The binder covers a largely helical face of a heme-binding protein from Alphaproteobacteria, along with the loops near that target's C-terminus. It is a 90-residue minibinder that presents a small sheet and two helices to this surface.

Target sequence: MKLKTNLSLDVANNIIDSAIENGREQNLLPLTVVILDSGGKIIASKSEDGSSNMRFEIAYGKAWGALGLGMSSRLIADKMSSRPTFLNALAALSKGKFIPVPGGVLIEDAEGFTIGALGISGDTSEKDEYCAITAIKESGLFPEPAEIDLSLNSSYRSKFY

Starting binder: MEVEIVVSENGIVLVKVRKPDGSESYHSVSAFVVIEARRRLLKAGRLSKPLSSKELKRLRALARRGRRLARRLRDDPERLLRAIDELLAS

In silico complex, binder last:
């Protein structure tokens, strides 16, 4: 059998290292980073020193759930907020692999195909997602969602001019 | 394309990009320099599809330089923008 590779190990490692470097730049708590191919197979994972034991399952569940539903873990959280019974059914169906909070981001190529997903756990969900989006962009690829969530910053936005 | 430096509530230094169609996007300095460098290389026909290992290492090095600029110049947006322009010109 010859498998087609759309997201190589070398690129995946570059994305993971970028995410960790951005976490250090922002002085975040220790991160665990998981990267999956489009089929949900683990390509690579790293945990910084001091990252607690559940961080892998959380990071994995963010990425895995995003691939499973075709949308970021932030958008899943938003869409499922009014459907708690369905959310509970998905959690049971996935046997706990489903983590619907920010920090799971789809990885797209230049043609718009999803080639994998990146999941991060360690600090706040919003900062985890910042690292994921930034790492994908820094690697020359395209995150979905493309934009970090700025709603957290409304009171501190620039007031110049 | 117009760019400006903004700082989030969480203290993250961002490049705000406003396109002629009025759309806005926000990137870290490191992401912005990689996006723009990739765009320039693609326009010049100097970018592999998919990216080679050498190209990936080059973009990663550029990202690290962008992070250092953001850290050092976070309190001087005009100087930071000039340093970004110089980085992209090299």
């Amino acid at each position: 059998m010859k498998l087609k590779t759309n997201l190589s190990l070398d690129v995946a490692n570059n994305i993971i290292d970028s995410a960790i470097e951005n976490g250090r730049e922002q002085n975040l708590l220790p991160l665990t980073v998981v990267i999956l191919d489009s089929g949900g197979k683990i390509i690579a994972s790293k945990s910084e020193d001091g990252s607690s034991n559940m961080r892998f399952e959380i990071a994995y569940g963010k990425a895995w759930g995003a691939l499973g539903l075709g949308m970021s873990s932030r958008l899943i959280a938003d869409k499922m907020s009014s459907r708690p019974t369905f959310l509970n059914a998905l959690a049971a169906l996935s046997k706990g692999k489903f983590i619907p909070v920010p920090g799971g981001v789809l990885i797209e190529d230049a043609e718009g195909f999803t080639i994998g997903a990146l999941g991060i756990s360690g600090d706040t969900s919003e900062k985890d997602e910042y690292c994921a989006i930034t790492a994908i962009k820094e690697s020359g690829l395209f995150p979905e969602p493309a934009e970090i969530d700025l709603s957290l910053n409304s009171s501190y936005r620039s007031k110049f001019y | 394309m117009e760019v400006e430096i903004v700082v989030s509530e969480n203290g993250i230094v961002l490049v705000k990009v406003r396109k002629p169609d009025g759309s806005e996007s926000y990137h870290s300095v490191s992401a912005f320099v990689v996006i723009e460098a990739r765009r320039r290389l693609l326009k010049a026909g100097r970018l592999s599809k998919p990216l080679s290992s050498k190209e990936l290492k080059r973009l990663r090095a550029l990202a690290r330089r962008g992070r250092r600029l953001a850290r050092r110049l976070r309190d001087d947006p005009e100087r930071l923008l000039r340093a970004i322009d110089e980085l992209l010109a090299s």

All structures and outcomes here are computed predictions, with no affinity measurements behind them. Each mutant is built on, and compared with, the best design so far, called the working design. Residues belong to the binder unless assigned to the target.

## Mutant 1

Loop residue E9 grazes target L152, N153 and S154, I35 in helix 1 rests on target K137, and R71 in helix 2 pairs with target E25. What happens to binding with E9R, I35A and R71K?

Binding probably deteriorates sharply. R9 makes only glancing contact, A35 leaves the target, and K71 loses the salt bridge. The shorter side chains at 35 and 71 may lack the necessary reach.

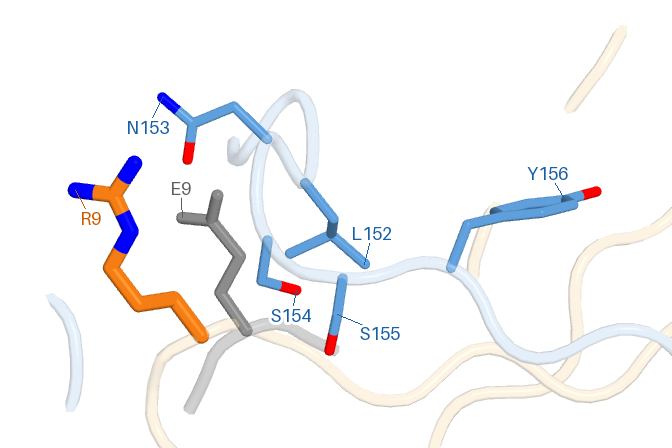
E9R beside target L152 to Y156, with the old side chain gray, the new one orange and target residues blue. These views use one predicted model apiece and draw its polar contacts as dashes; some don't hold up in repeat predictions, and the text doesn't count them.

## Mutant 2

E9 skims the target, Y26 in strand 3 contacts target E147 and L150, and R64 and R67 pair with target E21, R67 also with target E138. Do E9F, Y26F, R64N and R67Q weaken the interaction?

Yes, the predicted weakening is severe, and no reliable complex emerges. Removing two positive charges opposite an acidic patch is a plausible cause.

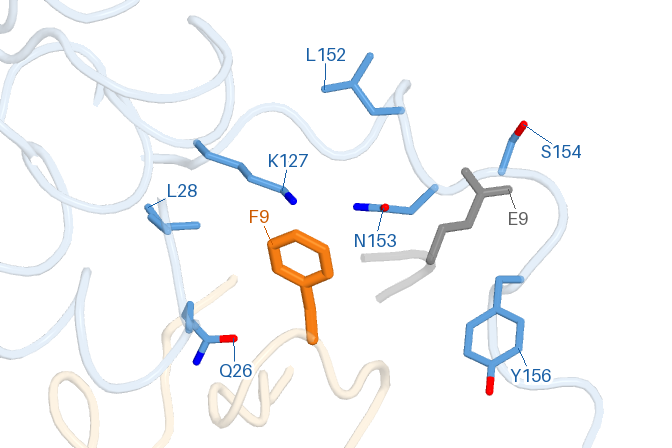
E9F overlaid on the working design's pose, near target K127, L152 and N153.

## Mutant 3

In the loops, N10 lies against target K127 and K49 has no lasting contact. Do N10D and K49E bring a gain in affinity?

Yes, predicted affinity improves, and both replacements enter the working design. D10 stays against the lysine, E49 brushes target A110, and R60 gains a salt bridge to target E138. A negative charge beside target K127 may help, though neither replacement is tested alone.

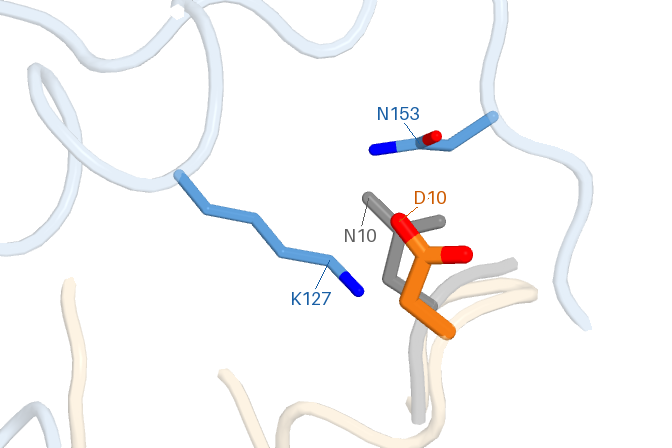
N10D with target K127 and N153.

## Mutant 4

I12 in strand 2 sits on target Q26 and Y130, V34 on target E138, and L56 on target V11 and S139, while D85 is off the interface. How does binding respond to I12T, V34F, L56A and D85N?

It probably falls steeply. T12 keeps target Y130 and hydrogen-bonds to target K127, F34 spreads onto target S139 and G140, and A56 loses contact. R38 also leaves target F142, perhaps because the bulky phenylalanine crowds helix 1.

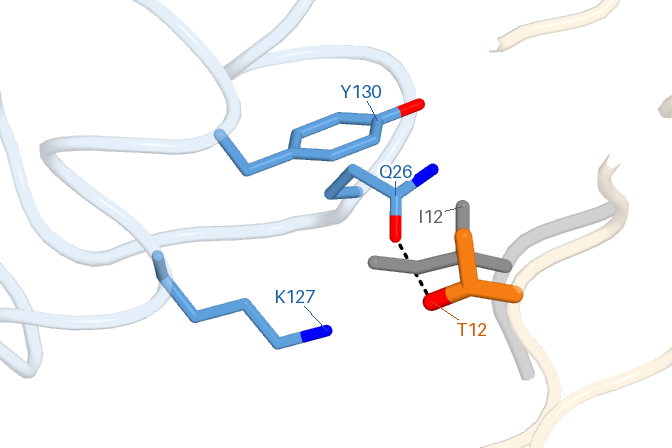
I12T with target Q26, K127 and Y130.

## Mutant 5

S28 in strand 3 meets target Y130, V34 meets target E138, and R72 has no stable partner. Do S28A, V34A and R72E loosen the interaction?

No, it is predicted to tighten, and all three are kept. A28 packs against both Y130 and T134 of the target, A34 retains its contact, and E72 remains unengaged. Small nonpolar side chains may seat more easily against this target helix.

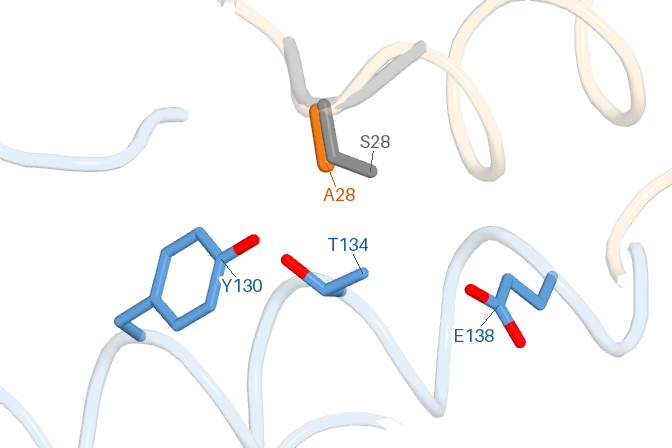
S28A with target Y130, T134 and E138.

## Mutant 6

H27 hydrogen-bonds to target K137, L51 has no firm contact, L59 grazes target E138 and G140, and R71 pairs with target E25. Does affinity rise with H27Y, L51F, L59P and R71K?

No, computed affinity drops heavily, with no dependable binding geometry. Proline at 59 could disrupt helix 2, although the changes at 27 and 71 also put polar contacts at risk.

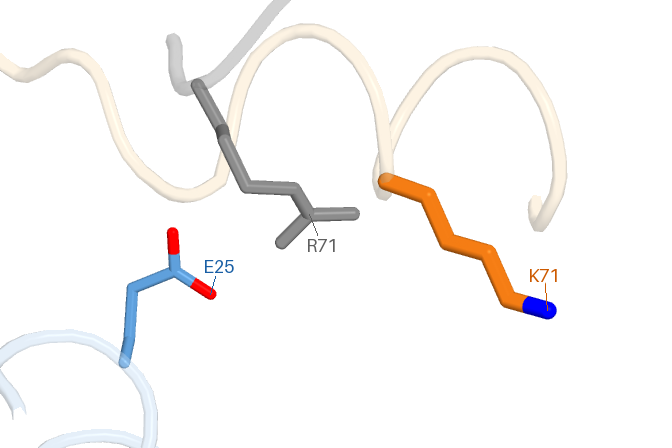
R71K placed on the working design's pose, opposite target E25.

## Mutant 7

E9 lightly touches target N153 and S154, L56 rests on target V11, and R58 does not engage the target. What do E9K, L56A and R58I do to binding?

Binding probably stays level, so the working design stands. K9 lies against the like-charged target R157, A56 makes only faint contacts, and I58 makes none. L51 now reaches target G140, so small gains and losses may cancel.

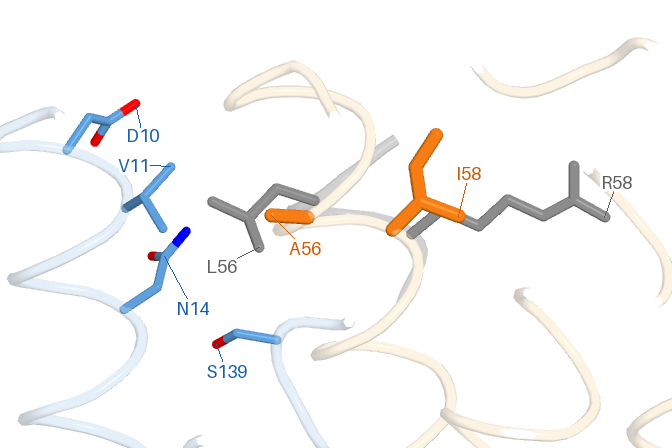
L56A and R58I, with target D10, V11, N14 and S139.

## Mutant 8

A34 touches target E138 and E49 brushes target A110. R60 and R67 both pair with target E21, and R67 also holds target N22, E25 and E138. Do A34E, E49M, R60K and R67M weaken the interaction?

Yes, greatly, according to the prediction. E34 sits against target E138, M49 loses contact, K60 hydrogen-bonds to target S18, and M67 keeps only target E25. Losing three salt bridges while putting acid against acid likely explains the decline.

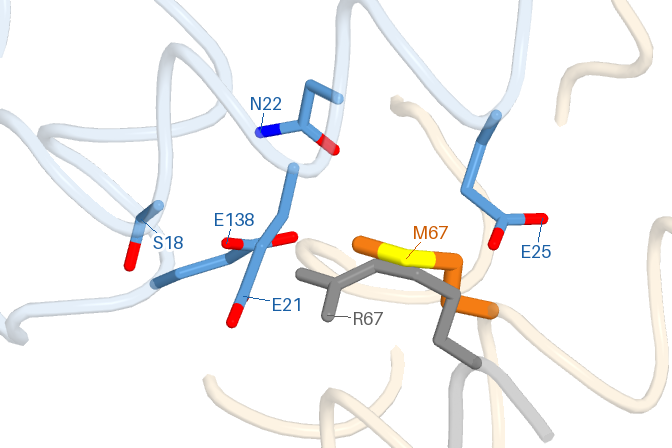
R67M with target E21, N22, E25 and E138.

## Mutant 9

E9 skims target N153 and S154, L56 contacts target V11, and R60 lies on target N14 while pairing with target E21. Are E9N, L56N and R60N a gain-of-affinity combination?

No, predicted affinity is about the same, and none is retained. The asparagines all find hydrogen bonds on the target: N9 to N153, N56 to N14 and S139, and N60 to S18 and S139. These may offset the lost salt bridge.

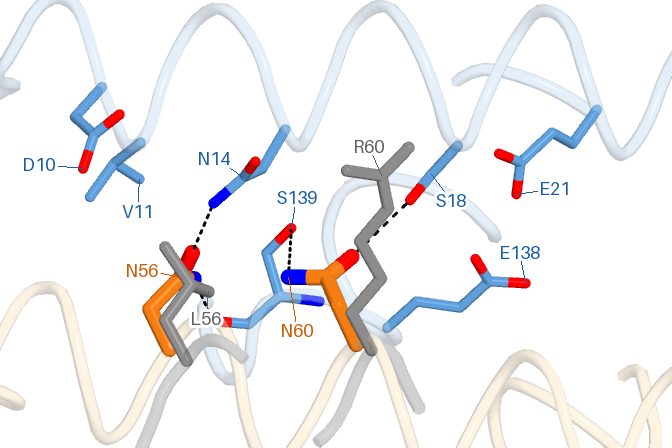
R60N and L56N with target N14, S18, E21 and S139.

## Mutant 10

E9 is at the interface's edge, while S30 in helix 1 hydrogen-bonds to target E138 and A63 in helix 2 packs against it. What becomes of binding with E9T, S30K and A63K?

It probably deteriorates badly, and the complex cannot be modelled with confidence. Lysines would complement the glutamate's charge, but there may be no room for them where the two helices flank it.

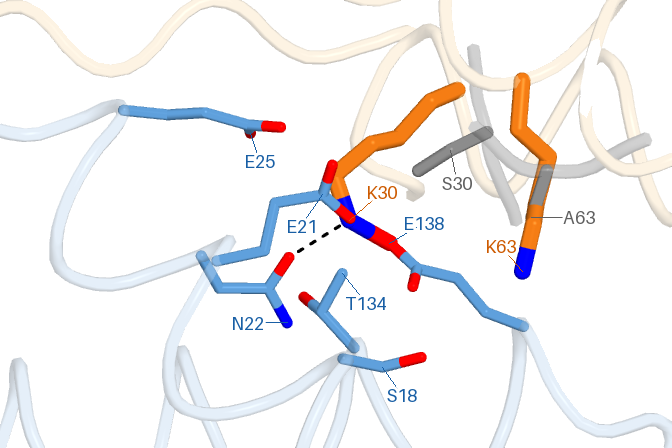
S30K and A63K with target E21, T134 and E138.

## Mutant 11

I12 nestles among target Q26, K127 and Y130, A31 rests on target K137, and R60 contacts target N14 and E21. Do I12A, A31F and R60I weaken the interaction?

Yes, a large loss is predicted, and the binder's placement becomes uncertain. Reduced packing at 12, crowding at 31 and a nonpolar residue at 60 facing polar neighbors could each contribute.

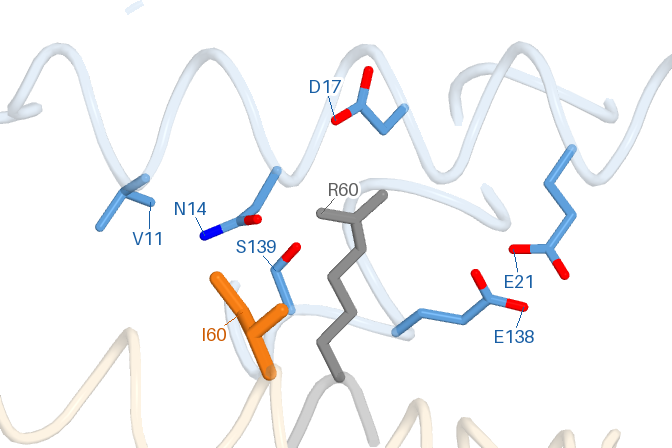
R60I with target N14, D17, E21 and S139.

## Mutant 12

L14 in strand 2 and Y26 both contact target I148, and Y26 also target L150. L59 grazes target E138 and G140, and R71 pairs with target E25. Do L14R, Y26F, L59H and R71A raise affinity?

No, they are expected to reduce it considerably. The binder shifts: R14 moves to target Y130 and N153, F26 keeps only target L150, H59 meets target S139 and G140, and A71 disengages. Burying a charge where leucine met a hydrophobic partner may be unfavorable.

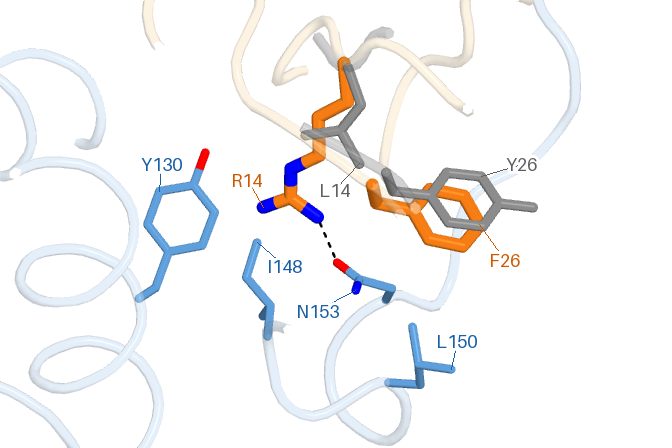
Y26F and L14R with target Y130, I148, L150 and N153.

## Mutant 13

A31 lies against target K137, and R60 touches target N14 and pairs with target E21. What happens to binding when the binder carries A31E and R60H?

Binding probably deteriorates. E31 forms a salt bridge with target K137, but H27 loses its hydrogen bond to that lysine. H60 keeps target N14 and gives up target E21 for a hydrogen bond to target S139. The new bonds apparently fail to repay the lost ones.

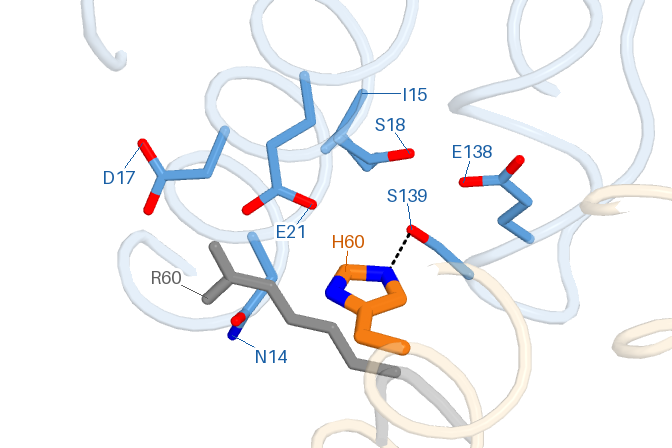
R60H with target N14, E21 and S139.

## Mutant 14

A31 and A34 rest on target K137 and E138 respectively, and R64 pairs with target E21. Do A31Y, A34H and R64G loosen the interaction?

Yes, the modelled interaction is far weaker. Y31 spans target K137 and E138, H34 and G64 lose contact, and the binder moves, breaking D10's salt bridge with target K127. The rings may be too large, and glycine may also destabilize helix 2.

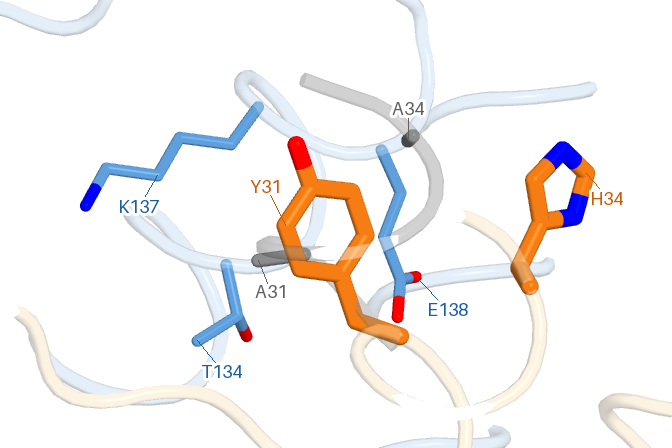
A31Y and A34H with target T134, K137 and E138.

## Mutant 15

E9 grazes target N153 and S154, S25 grazes target E147, L51 in a loop lacks a steady partner, and L56 sits on target V11. Do E9K, S25A, L51P and L56A increase affinity?

Yes, computed affinity improves, and all four join the working design. K9 forms a backbone hydrogen bond with target N153, A25 remains peripheral, P51 packs against target G140, and A56 contacts target N14 and S139. Mutant 7 shares E9K and L56A without a gain, so proline settling the loop is a plausible, unproven explanation.

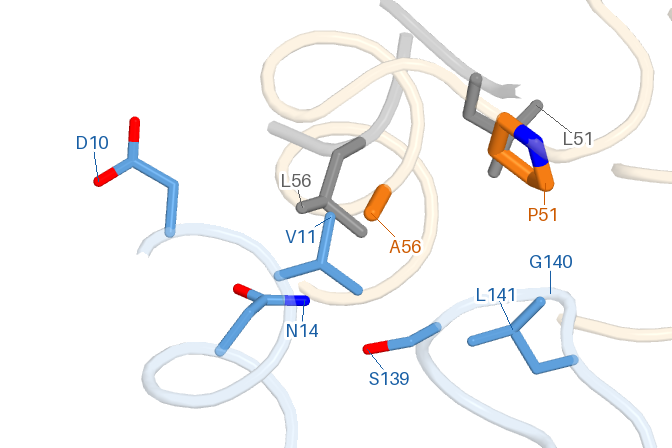
L56A and L51P with target V11, N14, S139 and G140.

## Mutant 16

V7 and K9 hydrogen-bond through their backbones to target S154 and N153 respectively. I12 packs among target Q26, K127, Y130 and L152, and P77 touches target S158. How does binding fare with V7A, K9R, I12R and P77F?

It probably worsens drastically, leaving no trustworthy docked structure, and the replacements are dropped. Arginine at 12 would put a long, positive side chain into a snug site beside target K127, though the other changes may share responsibility.

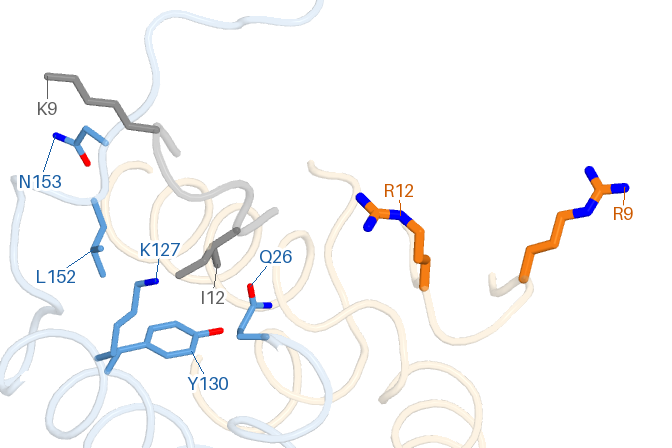
I12R and K9R superimposed on the working design's pose, near target K127, Y130, L152 and N153.

## What the target asks of a binder

Mutant 15 is the best design overall, with a confidently modelled interface and predicted binding far better than the start. It carries E9K, N10D, S25A, S28A, V34A, K49E, L51P, L56A and R72E.

Final binder: MEVEIVVSKDGIVLVKVRKPDGSEAYHAVSAFVAIEARRRLLKAGRLSEPPSSKEAKRLRALARRGRRLARELRDDPERLLRAIDELLAS

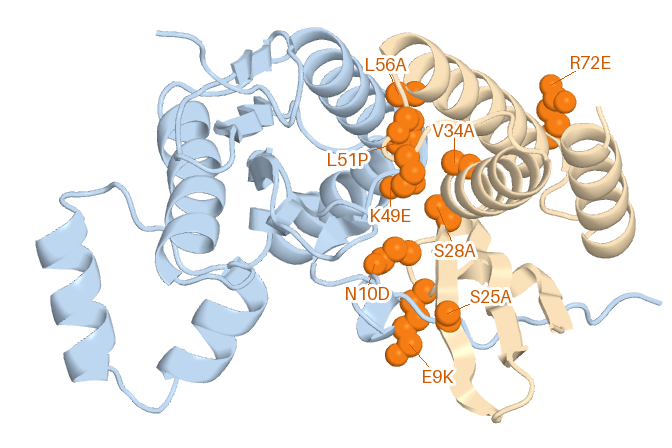
The final complex, with the target pale blue, the binder pale orange and side chains that differ from the start as orange spheres.

Because replacements come in groups, preferences at single positions are inferences. The predictions favor arginines at 64, 67 and 71 on helix 2, facing target E21, E25 and E138. Position 60 suits arginine too, although asparagine is tolerated alongside other changes.

Around target Y130, T134, K137 and E138, they favor small residues: A28, S30, A31, A34 and A63. Nearby, H27 and I35 hold target K137, and R38 reaches target G140 and F142. On the sheet, I12, L14 and Y26 provide hydrophobic packing against target Y130, I148, L150 and L152. Aspartate at 10 complements target K127, and proline at 51 fits against target G140, while positions 9 and 56 accept several side chains.

The predictions argue against bulk at 30, 31, 34 or 63, a smaller or charged residue at 12, proline within helix 2, and stripping away the arginines that face the target's glutamates.